Side-chain replacements in a nanobody directed at the HigB toxin

Target, the bacterial toxin HigB: MRNALFNTVMIKNFKHKGLKKFFEKGSLSGIQAKHADRLRDRLAFLDAAVFIEDMAKPGYNLHELIGNLKGRWSIVVSGNWRITFEFKDGDAYIVDYEDYH

Starting nanobody (VHH): QVQLQESGGGLVQAGGSLRLSCAASAALNSRYSVGWYRQAPGKERAAAAAANADGSTYAADSVKGRFTISRDNAKNTVYLQMNSLKPEDTAVYYCAASDPDEPAGDYWGQGTQVTVSS

Folding the sequences together gives this model.
């Protein structure tokens, strides 16, 4: 499925450098270590997602952001922490890791 | 342990409406998100709509504008108003509750059948 319908279906880029290092190299230096397992699972799922609804898992609290952030999506990591991203044609862009206050 | 019970399913003609209810046996803490998931014959279970604890909502593109989720925390009940029903909405509809910080995982109802005839 992943490669048969789309040229990519992957995470294309990150806004958050520490999250990028974690995704690519397993480095904990730029993320909260207590989130590592959750970040690994969520990023792996995002990297494999074909449609945005693949991210609508119970407990992820998937939703589209509003206003000038329309086109961006949010899922919960823990507490107020989120992974946010744009999603188009099976690819994720501008993936961020932020404390949502 | 919380039990979820769906009700309101049934047979309806295309273009019609149904309202599903999901009643929880005990109060869910305010951090629980509640959603409706559906499984059509031969398909994987997929999210239809969710009411997140932070007040945000999600609806699948296939149901946007037709399905409305609402939540009454005082009654421990979540509702799914389904309008302009189509045969492709035929599925078993499940209610699920989840707190992303809760290690015990998700609670699921047993499901209610919705059948939309042409």
């Amino acid at each position: 499925m992943r490669n048969a319908l789309f040229n990519t279906v992957m995470i294309k880029n990150f806004k958050h450098k520490g999250l990028k290092k974690f995704f690519e190299k397993g480095s904990l230096s730029g993320i909260q270590a207590k989130h590592a397992d959750r970040l690994r699972d969520r990023l792996a799922f995002l990297d494999a997602a074909v449609f945005i609804e693949d991210m609508a898992k119970p407990g992820y609290n998937l939703h589209e952001l509003i206003g000038n952030l329309k086109g961006r999506w949010s899922i919960v990591v823990s507490g107020n922490w989120r992974i946010t991203f744009e999603f188009k044609d099976g690819d994720a862009y501008i993936v961020d890791y932020e404390d949502y206050h | 342990q919380v039990q979820l019970q769906e009700s309101g399913g049934g047979l309806v003609q295309a273009g019609g409406s149904l309202r599903l209810s999901c009643a929880a046996s005990a109060a869910l803490n305010s951090r629980y998100s509640v959603g409706w998931y559906r499984q059509a014959p031969g398909k994987e279970r997929a999210a239809a709509a969710a009411a997140n604890a932070d007040g945000s909502t999600y609806a699948a593109d296939s149901v946007k504008g037709r399905f409305t989720i609402s939540r009454d925390n005082a009654k421990n009940t979540v509702y799914l108003q389904m309008n302009s029903l189509k045969p492709e909405d035929t599925a078993v509809y499940y209610c699920a509750a989840s707190d992303p910080d809760e290690p015990a995982g998700d609670y699921w109802g047993q499901g209610t059948q919705v059948t939309v005839s042409s």

The site on HigB comprises loop residues A56, K57, P58, G59, N61, L62, H63, E64 and G79, strand residues W73, V76, S78 and R82, and helix residues R38 and E53. Numbering is sequential along each chain and follows no antibody scheme. All structures and binding effects come from computation rather than measurement. Each round makes one replacement in the template, the best nanobody so far, and is judged against it.

Round 1. Introduced into the template, S98R produces a large predicted loss in binding. In CDR3, S98 lies against target P58 and hydrogen-bonds to the G59 backbone. The variant cannot be docked reliably, perhaps because arginine is too long to fit so close to the loop. The starting design remains the template.

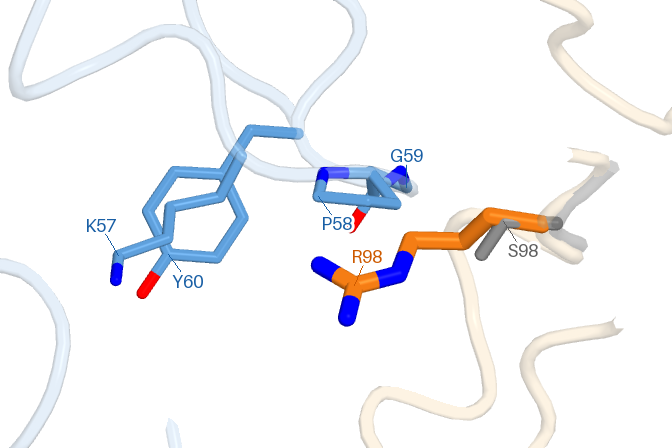
S98R overlaid on the template pose near target K57, P58, G59 and Y60, with the old side chain gray, the new one orange and target residues blue. Only one of the repeated predictions is pictured each time, with dashes for its possible hydrogen bonds; only those that persist from model to model count as bonds in the text.

Round 2. With S98N, the modelled complex seems much more loosely bound. Asparagine can form hydrogen bonds as serine does, yet no dependable binding mode emerges. Even a modest increase in size appears too much beside target P58 and G59.

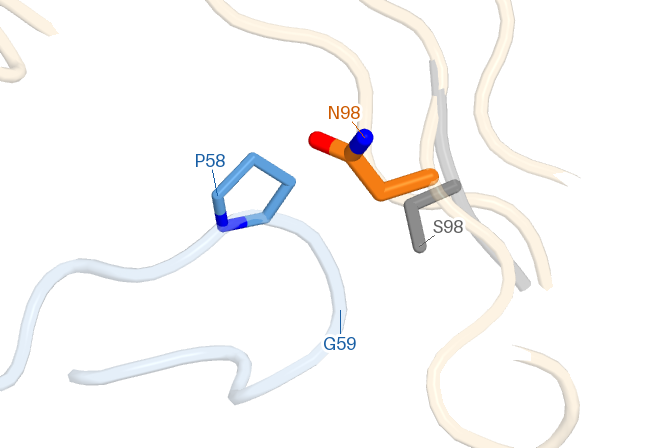
S98N overlaid on the template pose near target P58 and G59.

Round 3. Judged against the template, the Y58A variant's predicted hold on the target is far looser. The CDR2 tyrosine rests on target E53, A56, L62 and W73, a largely nonpolar patch suited to an aromatic ring. Alanine presumably leaves this patch uncovered, and the variant's placement is uncertain.

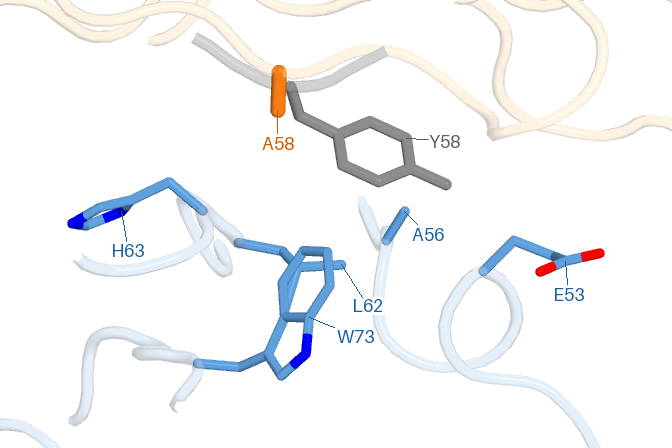
Y58A overlaid on the template pose near target E53, A56, L62, H63 and W73.

Round 4. S56R is predicted to impair binding severely. In CDR2, S56 both contacts target H63 and hydrogen-bonds to it. Arginine probably cannot reproduce this short-range pairing, and no reliable complex is obtained.

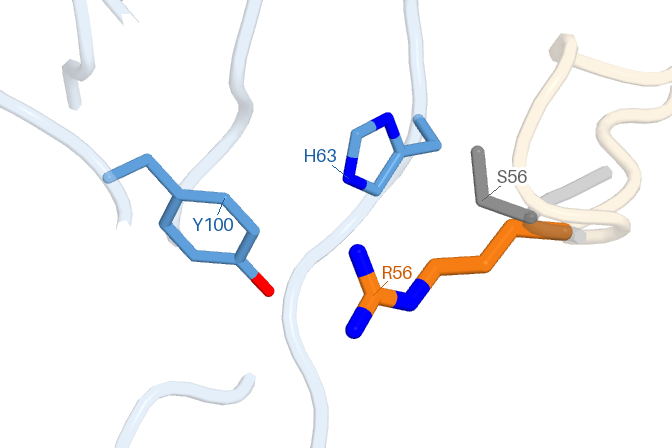
S56R overlaid on the template pose near target H63 and Y100.

Round 5. Placed in the template, D101Y causes a large computed loss in binding. The CDR3 aspartate forms a salt bridge with target R38 and hydrogen bonds to S78 and the G79 backbone. Tyrosine removes the charge and adds bulk, either of which could explain why the variant finds no convincing position.

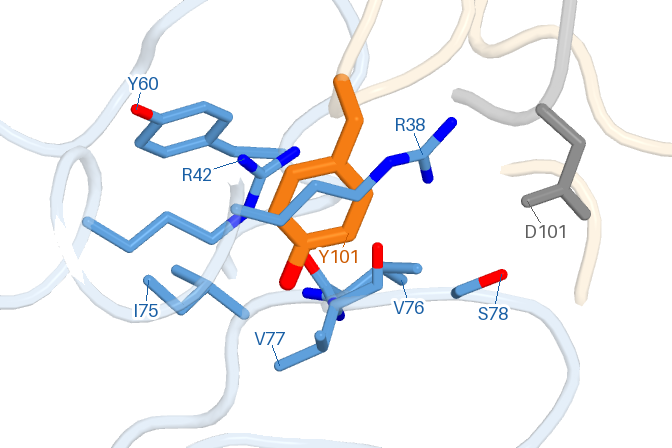
D101Y overlaid on the template pose near target R38, R42, Y60, I75, V76, V77 and S78.

Round 6. With P100S, the modelled complex seems about as tightly bound. Serine gives up the CDR3 proline's packing against target G59 and V76 but keeps the backbone hydrogen bond to R38. That packing therefore appears dispensable, although with no gain the template keeps proline.

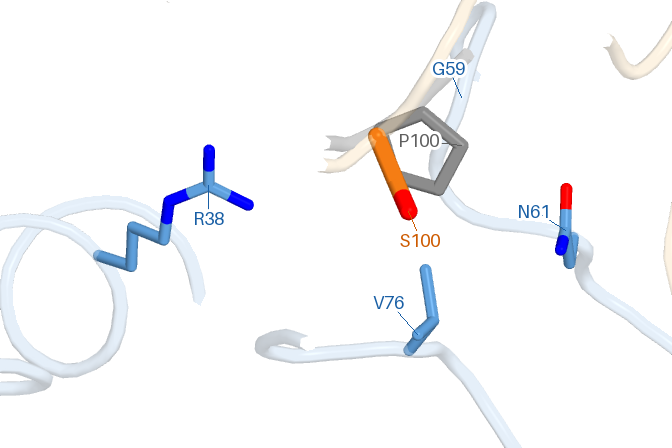
P100S with target R38, G59, N61 and V76.

Round 7. The N52L variant's predicted grip is far looser than the template's. In CDR2, N52 lies against target N61 and hydrogen-bonds to the backbone of N61 and L62. Leucine is similar in size but cannot make these bonds, a likely reason that its docking is unresolved.

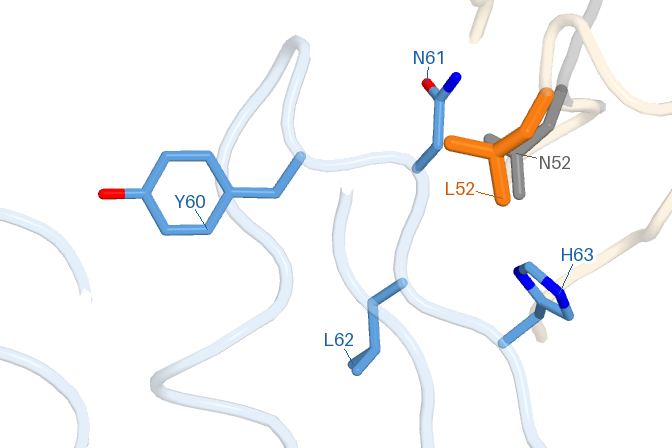
N52L overlaid on the template pose near target Y60, N61, L62 and H63.

Round 8. T57Q is predicted to improve binding. Both threonine and glutamine at this CDR2 position only graze target L62 and H63, so the contacts do not explain the gain. The variant becomes the template.

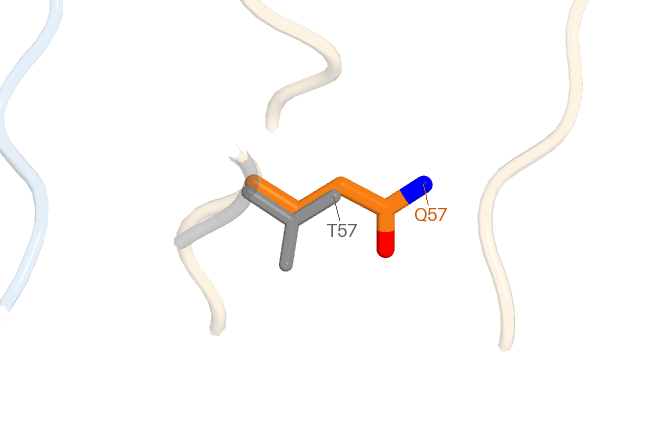
T57Q, with no target residue near enough to be drawn.

Round 9. Introduced into the template that now carries Q57, N52L produces a large predicted loss in binding. The variant again lacks a credible placement, suggesting that Q57 cannot compensate for the missing hydrogen bonds to the backbone of target N61 and L62.

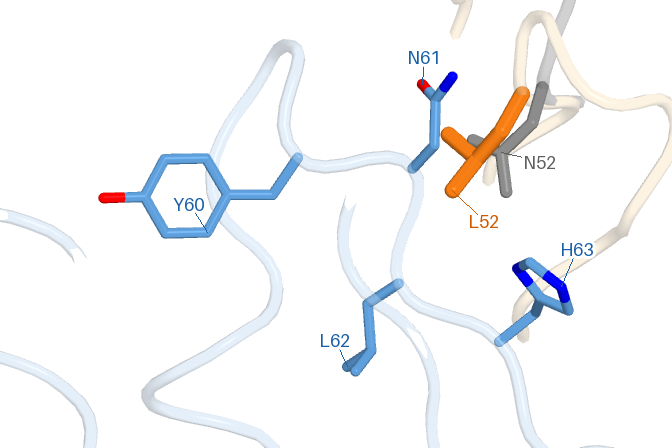
N52L overlaid on the Q57 template pose near target Y60, N61, L62 and H63.

Round 10. With D101Y in the Q57 template, the modelled complex seems much more loosely bound. As in round 5, no trustworthy arrangement is found. The polar site formed by target R38, S78 and G79 appears to suit a compact carboxylate far better than a phenol ring.

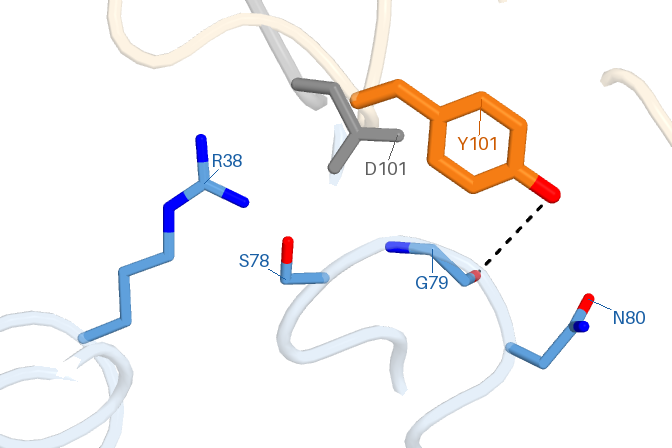
D101Y with target R38, S78, G79 and N80.

Round 11. Judged against the template, the D54T variant's predicted hold is far looser, and its position on the target is uncertain. D54 in CDR2 makes only marginal contact with target H63 and R82, too little to explain the effect. Attraction to R82, or an influence on the CDR2 turn, may be involved.

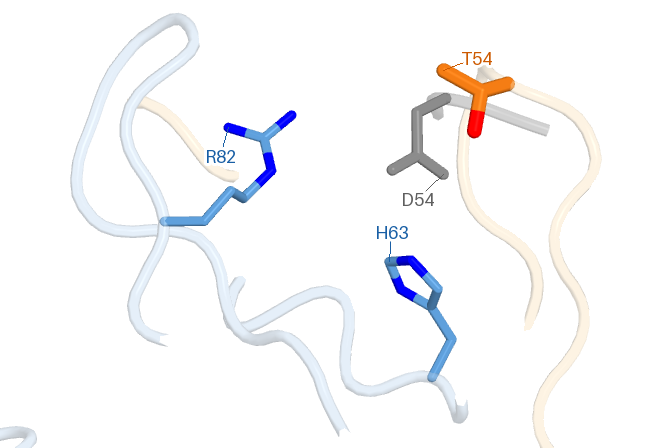
D54T overlaid on the template pose near target H63 and R82.

Round 12. S98A is expected to leave binding essentially unchanged. In this template S98 contacts target P58 without its earlier hydrogen bond to G59, and alanine preserves that contact. Together with rounds 1 and 2, this suggests that small size matters more than the hydroxyl. Serine is retained.

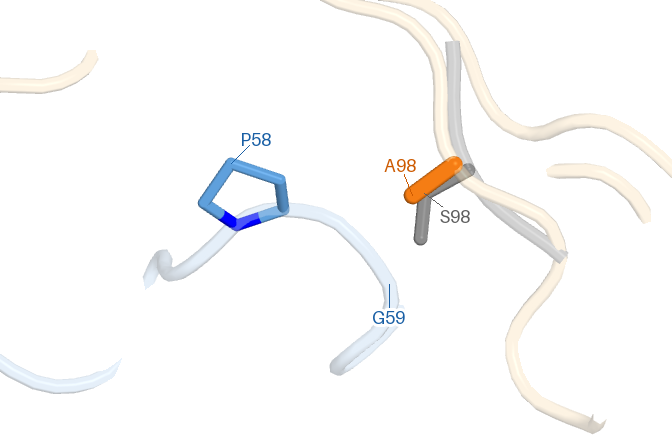
S98A with target P58 and G59.

Round 13. Placed in the template, D106E produces no net change in predicted binding. Either acid at this CDR3 position sits against target P58, so there seems to be room for an extra methylene group. The template keeps aspartate.

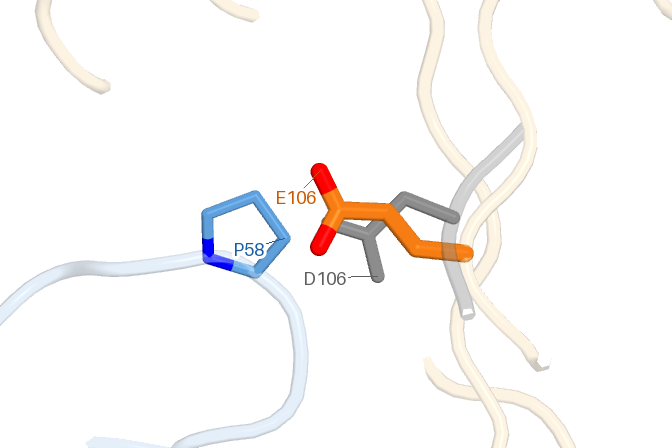
D106E with target P58.

Round 14. With P100L, the modelled complex seems much more loosely bound. Proline fits against target G59 and V76, whereas the leucine variant cannot be placed with confidence. Since serine is tolerated in round 6, excess bulk is a likelier cause than loss of proline's rigidity.

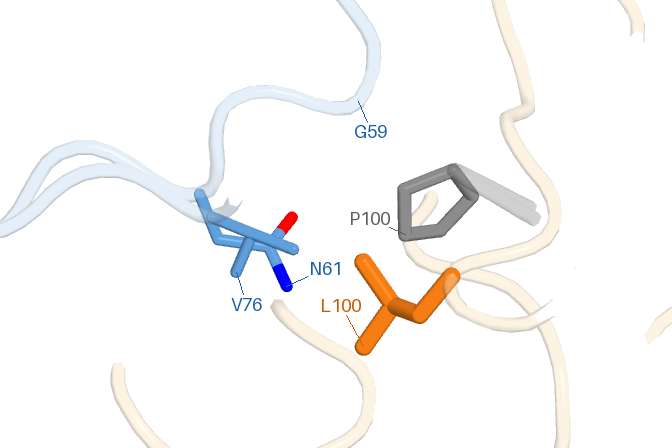
P100L with target G59, N61 and V76.

Round 15. The D54Q variant's predicted grip is far looser than the template's, with no dependable binding mode. Two different neutral, polar residues thus fare poorly near target H63 and R82. This is consistent with a role for the negative charge, although a need for aspartate's shape is not excluded.

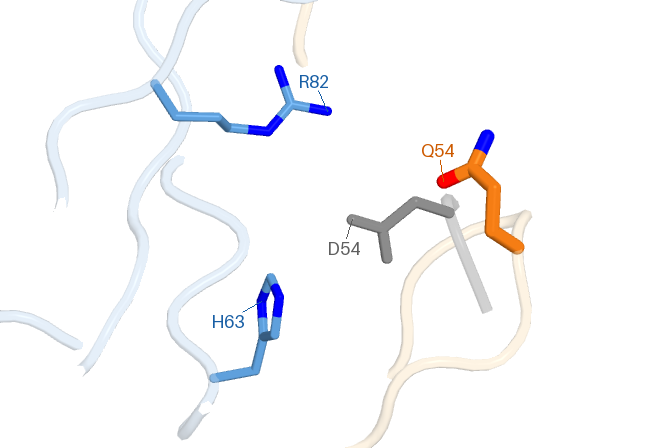
D54Q overlaid on the template pose near target H63 and R82.

Round 16. D106I is predicted to impair binding. Isoleucine still lies against target P58, so lost contact is not the explanation. Because glutamate is tolerated, the position may prefer an acidic side chain or disfavor a branched hydrophobic one.

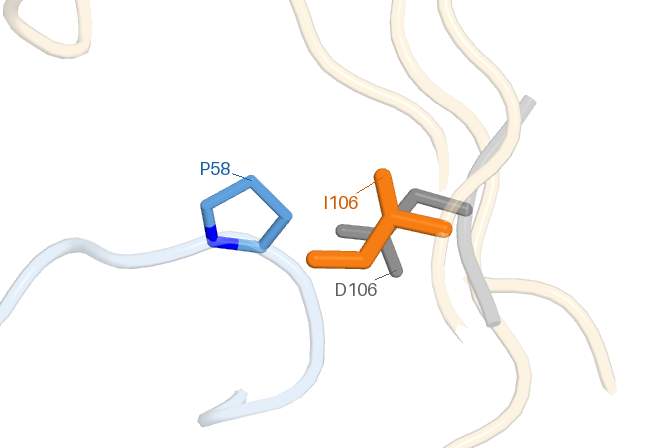
D106I with target P58.

Round 17. Introduced into the template, A53N produces a predicted gain in binding. The CDR2 alanine only brushes target N61, whereas asparagine reaches it with a hydrogen bond. Elsewhere, binder D101 loses its hydrogen bond to target S78, a cost that the new bond apparently outweighs. The variant, carrying N53 and Q57, becomes the template.

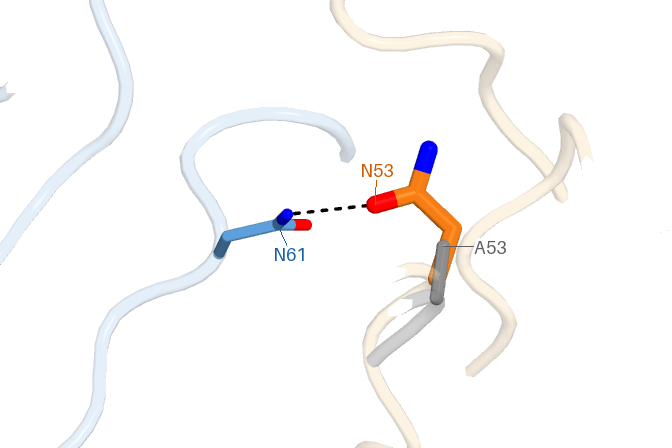
A53N with target N61.

Round 18. With S33R, the modelled complex seems much more loosely bound. In CDR1, S33 hydrogen-bonds to target N61, which binder N52 and N53 also engage. Arginine probably overcrowds this cluster, and no reliable docking results.

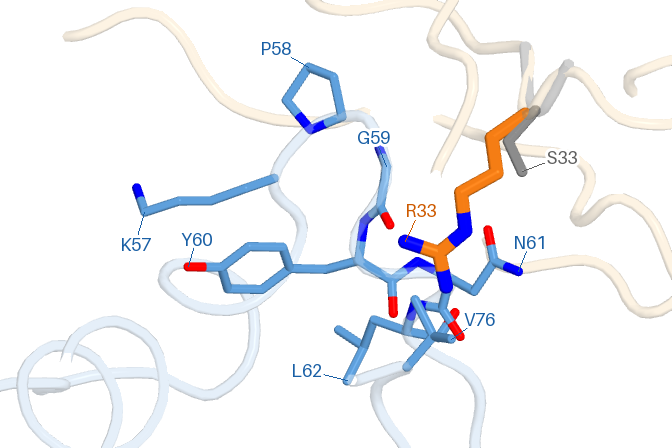
S33R overlaid on the template pose near target K57, P58, G59, Y60, N61, L62 and V76.

Round 19. Judged against the template, the N53G variant's predicted hold is looser. Glycine gives up the hydrogen bond to target N61 and scarcely reaches that residue. Binder D101 regains its bond to target S78, while binder D106 loses contact with target P58. As in round 17, the bond to N61 appears the more valuable, though glycine's flexibility may also contribute. N53 is kept.

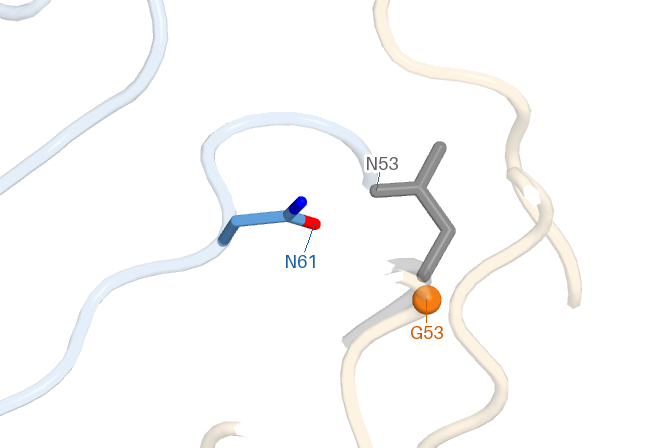
N53G with target N61.

The best design overall is A53N/T57Q, which has a confidently modelled interface and is predicted to bind far better than the starting nanobody.

Final sequence: QVQLQESGGGLVQAGGSLRLSCAASAALNSRYSVGWYRQAPGKERAAAAAANNDGSQYAADSVKGRFTISRDNAKNTVYLQMNSLKPEDTAVYYCAASDPDEPAGDYWGQGTQVTVSS

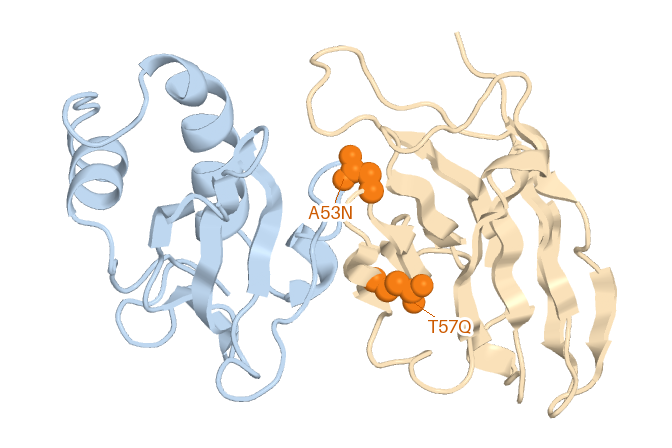
The whole final complex, with the target pale blue, the binder pale orange and the side chains at replaced positions 53 and 57 as orange spheres.

In this model, binder D54 forms a salt bridge with target R82, in keeping with the inferred role of its charge. Binder D101 no longer forms its salt bridge, and instead hydrogen-bonds through its backbone to target R38 while still bonding to the G79 backbone. In the binder framework, Y37 and W108 rest on target P58 and A47 on target A56, while D61 lies near the like charge of target E53. None of these framework positions is varied here.

Overall, the predictions favor a binder that fits closely along the HigB loop from A56 to H63. Target N61, L62 and H63 are best met by compact hydrogen-bonding side chains: S33, N52, N53 and S56 on the binder. The patch of target A56, L62 and W73 favors the large ring of binder Y58. Aspartate is favored at binder positions 54 and 101, facing target R82 and R38 respectively, and either acid serves at 106. Binder positions 98 and 100 accept small residues, serine or alanine at the former and proline or serine at the latter, and glutamine is preferred to threonine at 57 for reasons that remain unclear. The predictions disfavor added bulk at binder positions 33, 56, 98 and 100, the neutral substitutes tried for the three aspartates, truncation of Y58, and loss of the amide at 52 or 53.